Interviewer: The target is a DUF3081 domain-containing protein from Pseudoteredinibacter: MSSPQDRRRILLAAGLIQAHGHQQDGVYHLDQVQLDKGPDGYQICLHYNGVNLNLGFHHTLNSDAANRRELEAFYDRLDRIIKNYS

The starting antibody Fv, numbered sequentially along each chain, is: VH: EVQLVESGGGLVKPGGSLRLSCAASGFTFSDSWMNWVRQAPGKGLEWVGRIESKALGYPTDYAAPVKGRFTISRDDSKNTLYLQMNSLKSEDTAVYYCTTLLQNPEDLRFNYYWGQGTLVTVSS VL: QSVLTQPPSVSGAPGQRVTISCTGSSSDGAIMIVFYWYQQLPGTAPKLIIYGKNTRPSGVPDRFSASKSGPSASLAITGLQAEDEADYYCQSLLYEGNLTSVFGTGTKVTVL

Here is the predicted structure of the unmutated complex.
């Protein structure tokens, strides 16, 4: 389901979006990805191109991607953010 | 021209309180997040805390040594950042800087802008 | 708990190259996501000179460069000049769900 590498990738991208993203409409925005921290500020809810990717408590990873191609496109976007901003 | 100007520093006894201000100009203050960073005399830099922009509803985060004693707030109508310091200790003696990370619209590069700092001395 | 360790001092003659290491260690779960480098001249506020892998803000000369590897970073100054004599700090942003910050211990650069 989620690997340590996937968790690290998500945390790294989310941290960069929070650090360098534009703050608008209750979320952080960077390179077409949105980060929503939720009302308590501890959530990691990423949105890209109609797909949600959520890292929950105890490393639980959830997504509403329709297929593997959508999920891979999401991860490719996160990898580009990591390359460009870290 | 981006400017940040801290004020409100001074001498205070342990256990006392002090409020610092940071007046901002030259950028859209309400869109920016703001930080406080301090530097004890002859020592290195230490992050104190952060407040996010109006768009996020102003959430704050603090470094462990100040959590529960310091409160960051802002007044966007006055372009001013505040640091309320309570239960001050001798270890809180430092120059306090406000800082912000802004993107230059011309070349899209980032920079951290700093004020000149204001000195807080906690001594009996 | 997270720390960034720098050598207390480095020195070089005018025109030489000096490097400043910034060696990080972090608590379990926290990831050092990006590095910043600051120059602080005596009696002044710090000035950002490099961020990310090797990006300079406008007006910073290209004789300042940096690299990173995992939790560690390095600043290089080539063509060392008298005005480079200052304190230098690295900084990392740390992420484990909350964004926090740690500064390095600082390095005094002396121009001989």
């Amino acid at each position: 389901m989620s690997s340590p590498q996937d968790r690290r990738r998500i945390l790294l991208a989310a941290g960069l979006i929070q650090a360098h993203g534009h703050q608008q409409d209750g979320v952080y925005h960077l390179d077409q990805v949105q980060l929503d921290k939720g009302p308590d500020g501890y959530q990691i809810c990423l949105h890209y191109n109609g797909v949600n990717l959520n890292l929950g408590f105890h490393h639980t990873l959830n997504s509403d991607a329709a297929n593997r191609r959508e999920l891979e496109a999401f991860y490719d976007r996160l990898d580009r953010i990591i390359k460009n901003y870290s | 021209e981006v400017q940040l100007v801290e004020s409100g520093g001074g001498l205070v006894k342990p256990g006392g309180s002090l409020r610092l201000s940071c007046a901002a100009s030259g950028f859209t203050f309400s869109d920016s997040w703001m930080n406080w960073v301090r530097q004890a005399p002859g020592k290195g830099l230490e992050w104190v805390g952060r407040i996010e922009s109006k768009a996020l509803g102003y959430p704050t985060d603090y470094a462990a040594p100040v959590k529960g004693r310091f409160t960051i707030s802002r007044d966007d109508s006055k372009n001013t950042l505040y640091l309320q310091m309570n239960s001050l200790k001798s270890e809180d003696t430092a120059v306090y800087y406000c800082t912000t990370l802004l993107q230059n619209p011309e070349d899209l590069r980032f920079n951290y802008y700093w004020g000149q700092g204001t000195l807080v001395t906690v001594s009996s | 708990q997270s720390v960034l360790t720098q050598p207390p001092s480095v020195s070089g003659a005018p025109g030489q190259r000096v490097t400043i290491s910034c060696t990080g260690s972090s608590s379990d779960g926290a990831i050092m996501i990006v590095f910043y480098w600051y120059q602080q001249l005596p009696g002044t506020a710090p000035k950002l000179i490099i961020y990310g892998k090797n990006t300079r803000p406008s007006g910073v000369p290209d004789r300042f460069s940096a690299s990173k590897s995992g939790p560690s970073a390095s600043l290089a100054i080539t063509g060392l000049q008298a005005e480079d004599e200052a304190d230098y700090y690295c900084q990392s942003l740390l992420y484990e769900g909350n964004l926090t910050s740690v500064f390095g211990t600082g390095t005094k650069v002396t121009v001989l």

Designer: All structures and binding effects here are computed, not measured, and may be mistaken.

Interviewer: With H: and L: marking the antibody's heavy and light chains, and target residues unprefixed, what does L:G29Y+L:N98M do?

Designer: It scores far below the starting design, which remains our template. L:G29 grazes R7 and L:N98 rests against Y42, but the mutant cannot be placed reliably, so neither mutation can be singled out.

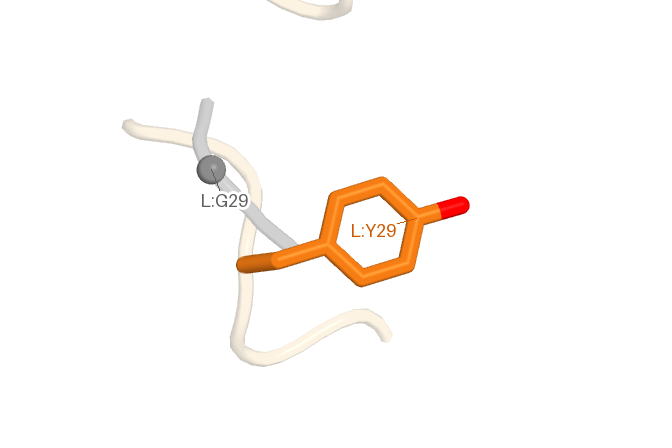
L:G29Y is laid onto the template's pose, with old side chains gray, new ones orange and target residues blue, though none is near enough to appear here. Only one of the repeated predictions is pictured each time, with dashes for its possible hydrogen bonds; the discussion ignores those that don't recur across predictions.

Interviewer: What about L:G52I?

Designer: Predicted binding is improved, and this becomes the template. Glycine only brushes S86, whereas isoleucine reaches H20 and Y85. Covering those rings with a nonpolar side chain probably helps, even as H:L56 loses contact with V27.

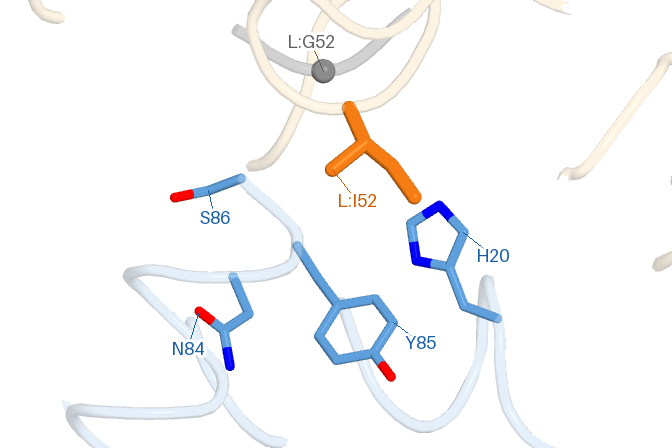
L:G52I is shown with H20, N84, Y85 and S86.

Interviewer: How does H:S53T+H:F110V+L:I52G compare?

Designer: The calculation favors it, so all three mutations carry forward. Threonine keeps the side-chain hydrogen bond to Q23 but not the backbone one, valine lies against H20 as phenylalanine does, and glycine gives up the H20 and Y85 contacts.

Nearby, H:E52 gains a hydrogen bond to Q18 and loses packing against Y28, H:A55 trades Q24 and G26 for D25, and H:L56 reaches K37. That rearrangement may outweigh losing the isoleucine.

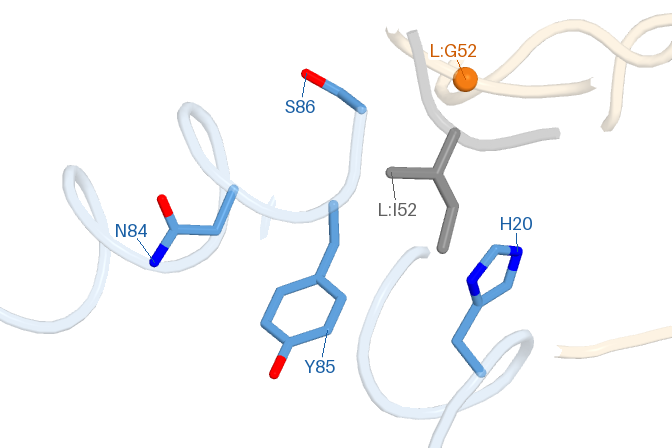
L:I52G appears beside H20, N84, Y85 and S86.

Interviewer: And H:V110T?

Designer: Predicted binding is sharply reduced, with no dependable pose, and valine stays. Threonine is about the same size but replaces a methyl with a hydroxyl. Since both valine and phenylalanine sit against H20, I infer that this contact prefers a nonpolar partner.

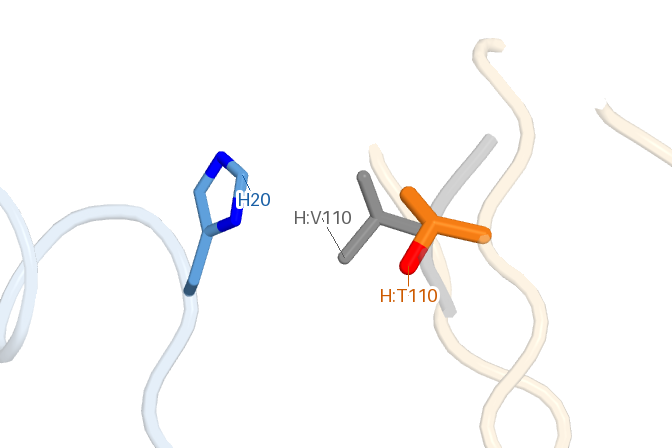
H:V110T is overlaid on the template's pose beside H20.

Interviewer: What happens with H:W33F?

Designer: It is strongly disfavored, so the template stands. Tryptophan spans A19 and Y28. The smaller phenylalanine ring may be unable to bridge them, although the mutant's placement is too uncertain to show that.

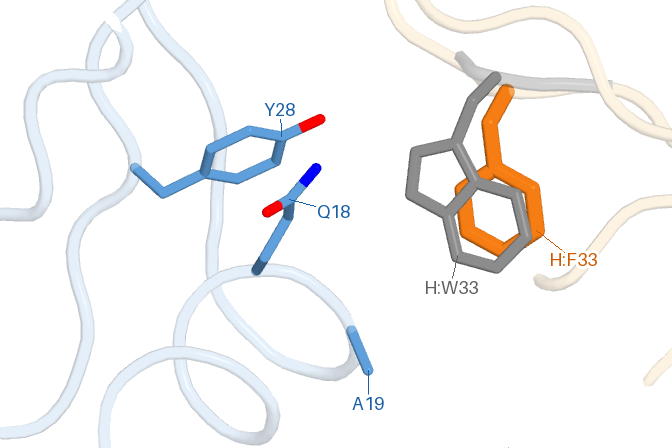
H:W33F is set into the template's pose near Q18, A19 and Y28.

Interviewer: Where does H:A55L+L:I33V+L:Y95H land?

Designer: Far below the template, without a trustworthy pose. In the template, H:A55 touches D25 and L:I33 covers the helical residues L12, G15 and L16. L:Y95 lies along L11, A14, G15 and Q18 while hydrogen bonding to Q18 and K37. Shortening both light-chain residues could loosen that fit, but the bulkier leucine might also contribute.

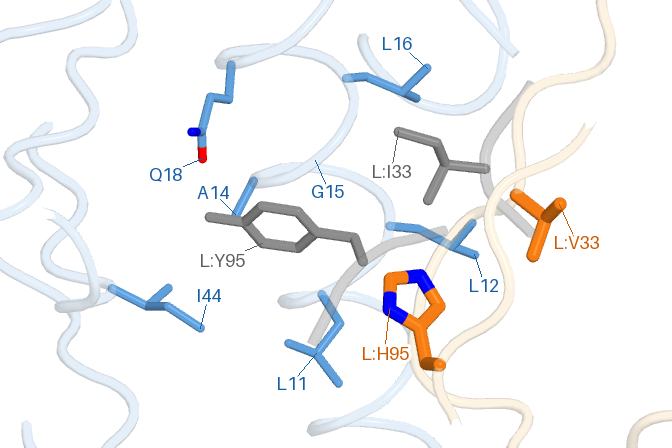
L:Y95H+L:I33V is overlaid on the template's pose with L11, L12, G15, L16 and Q18.

Interviewer: What comes of H:T53L+L:E96I+L:G97N?

Designer: Predicted binding drops steeply, and the mutant is set aside. Leucine cannot reproduce threonine's hydrogen bond to Q23, nor isoleucine the glutamate's salt bridge with R7. Replacing L:G97 might also disturb its backbone bond to K37. With no reliable structure, these remain possible causes.

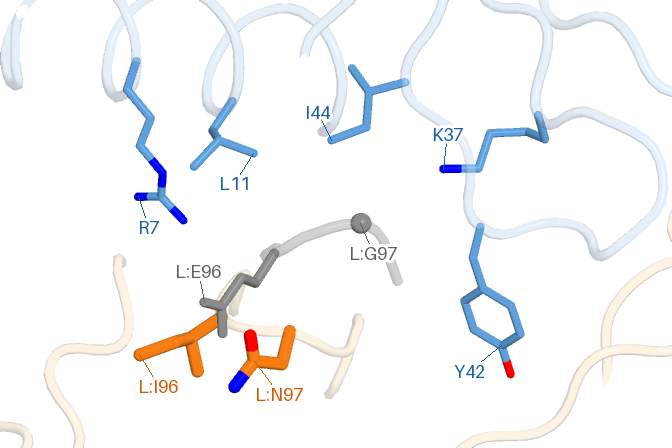
L:G97N+L:E96I is placed on the template's pose among R7, L11, K37, Y42 and I44.

Interviewer: And H:Q103Y+L:T100R?

Designer: This mutant scores above the template and replaces it. Glutamine's hydrogen bond to the H20 backbone disappears, and neither new residue contacts the target consistently. Elsewhere, H:L56 and L:N98 gain hydrogen bonds to the G41 backbone, while L:N98 leaves Y42. The benefit may be indirect, since contacts at the mutated positions don't explain it.

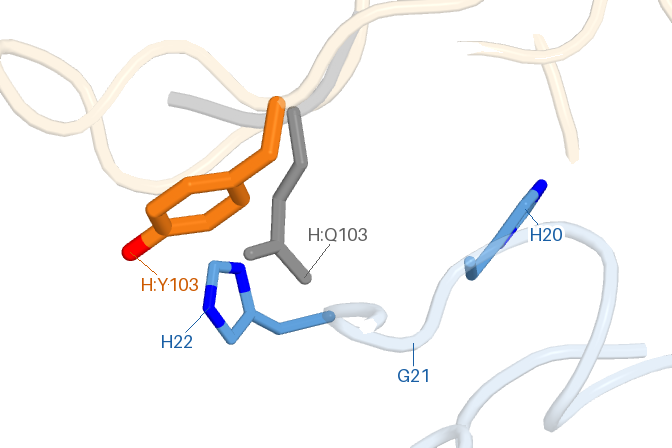
H:Q103Y is shown with H20, G21 and H22.

Interviewer: How does H:P59H fare?

Designer: The calculation heavily disfavors it, and proline is retained. Both residues lean against Y42, but the mutant loses the backbone bond between H:L56 and G41. Proline restricts its own backbone, so it may hold this loop in a useful shape. Contacts alone hardly explain so large a drop.

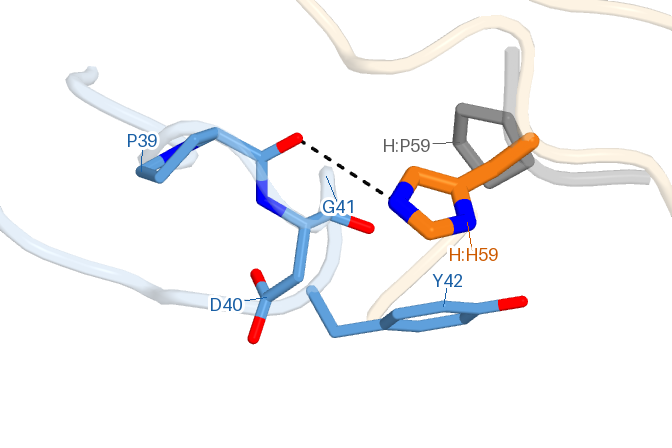
H:P59H appears with P39, D40, G41 and Y42.

Interviewer: What about L:Y51H+L:Y95T+L:L99F?

Designer: It scores far lower and is not kept. In the template, the framework residue L:Y51 meets H20, and L:L99 fits against Q18 and A19. Threonine probably cannot match the reach of L:Y95 across the helix to K37, but three mutations and an unresolved pose leave the cause open.

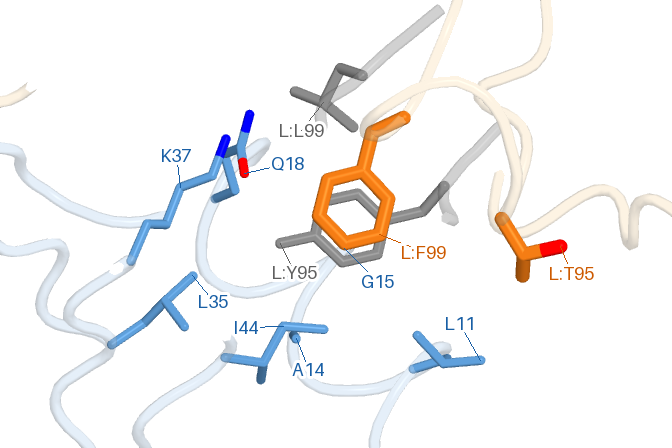
L:Y95T+L:L99F is shown near L11, A14, G15, Q18 and K37.

Interviewer: What is the result for H:L56F+H:G57L?

Designer: Predicted binding is greatly reduced, so the template holds. Phenylalanine keeps leucine's packing against G26, Y28, K37 and G41, and H:L57 only skims P39, like the glycine. The backbone bond to G41 goes, as does the contact of H:A55 with D25. Extra bulk may strain the loop, though these modest changes don't establish that.

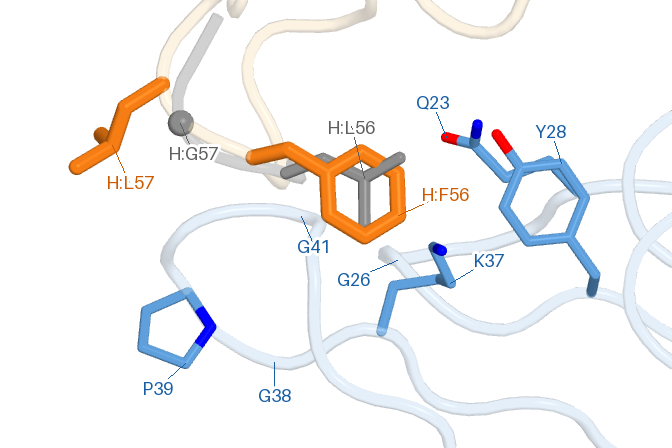
H:L56F+H:G57L is drawn with G26, Y28, K37, P39 and G41.

Interviewer: And L:Y36L+L:Y95K?

Designer: It falls far below the template and is dropped. Leucine lacks the hydroxyl that L:Y36 uses to bond with H20, and lysine loses the whole L:Y95 network, merely grazing D31. The antibody adopts a different pose, suggesting that one or both tyrosines help fix its position.

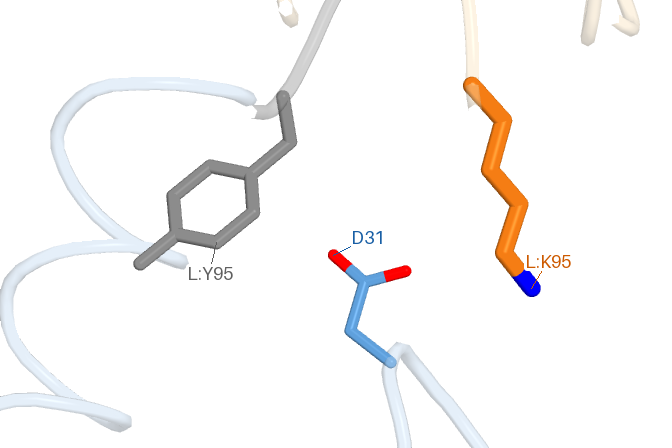
L:Y95K appears beside D31, with the template laid onto the mutant's pose.

Interviewer: How about H:A55Q+L:I31N+L:I33L?

Designer: That combination is strongly disfavored, and none of it carries forward. The template's L:I31 lies against R8 and L11, where asparagine would offer less nonpolar surface. Leucine changes the branching over L12, G15 and L16, and glutamine adds bulk near D25. Any of these could matter, as no credible pose emerges.

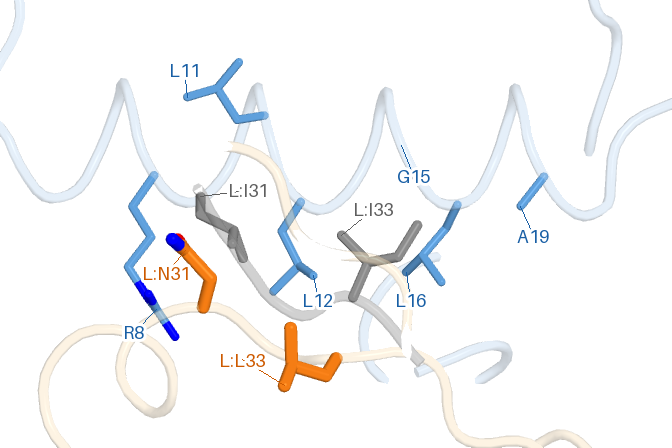
L:I33L+L:I31N is overlaid on the template's pose with R8, L11, L12, G15 and L16.

Interviewer: What does H:L56D+L:L93Y do?

Designer: Predicted binding is much reduced, leaving the template in place. In an altered pose, aspartate hydrogen bonds to Y28 and, through its backbone, Q23, but leucine's broad packing is gone. L:L93 scarcely reaches A19, while its replacement meets P39. The new contacts apparently fail to make up for the old fit.

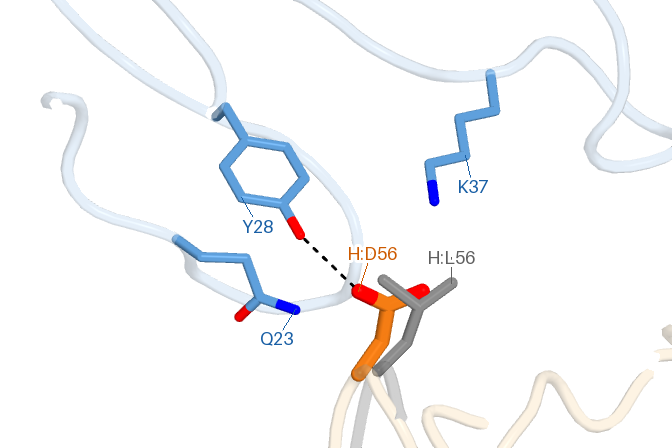
H:L56D is shown with Q23, Y28 and K37, the template superimposed on the mutant's pose.

Interviewer: And H:G57M+H:Y103Q+L:G52S?

Designer: It is favored by the calculation and becomes the template. Glutamine restores the hydrogen bond to the H20 backbone, and serine adds one to the Y85 backbone, where glycine only brushes S86. Methionine, like glycine, hardly meets P39. The two bonds plausibly help, though neither is isolated. H:L56 loses its backbone bond to G41, so that bond seems dispensable.

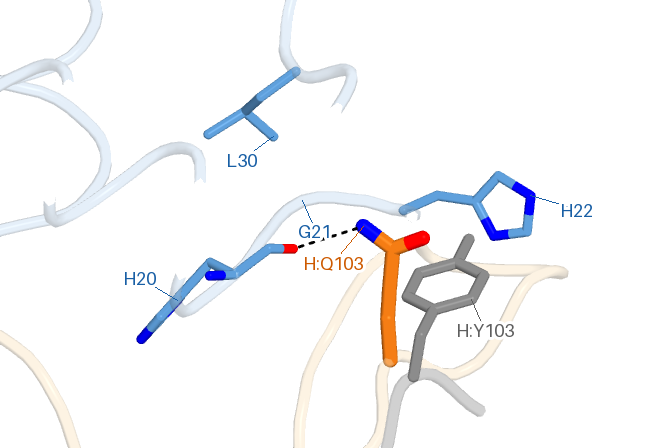
H:Y103Q is drawn with H20, G21, H22 and L30.

Interviewer: Which design is best overall?

Designer: This one, with predicted binding far above the start. It carries H:S53T+H:G57M+H:F110V+L:G52S+L:T100R: VH: EVQLVESGGGLVKPGGSLRLSCAASGFTFSDSWMNWVRQAPGKGLEWVGRIETKALMYPTDYAAPVKGRFTISRDDSKNTLYLQMNSLKSEDTAVYYCTTLLQNPEDLRVNYYWGQGTLVTVSS VL: QSVLTQPPSVSGAPGQRVTISCTGSSSDGAIMIVFYWYQQLPGTAPKLIIYSKNTRPSGVPDRFSASKSGPSASLAITGLQAEDEADYYCQSLLYEGNLRSVFGTGTKVTVL

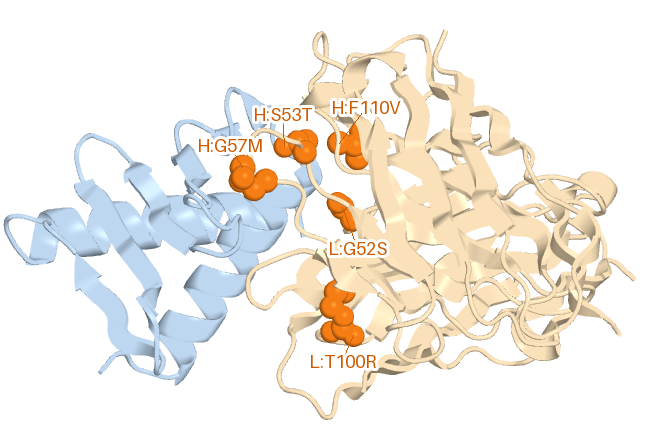
The whole final complex shows the target in pale blue, the antibody in pale orange and side chains differing from the start as orange spheres.

Interviewer: What does this target want from a binder?

Designer: The predictions favor nonpolar cover along the helix from R8 to A19, supplied by L:I31, L:I33, L:L99 and the large ring of H:W33. L:Y95 combines such cover with hydrogen bonds to Q18 and K37. Around H20, they favor nonpolar H:V110 alongside hydrogen bonding from L:Y36. Further polar contacts come from H:E52 to Q18 and Y28, H:T53 to Q23, and H:Q103 and L:S52 to the target's backbone, while H:L56 and H:P59 fit against its loops.

The clearest things to avoid, according to the single-mutation predictions, are adding polarity at H:V110, shrinking H:W33 and exchanging H:P59 for histidine. Replacing L:Y95, L:I33 or H:L56 also scores poorly each time, but always alongside other mutations, so their individual importance is less certain.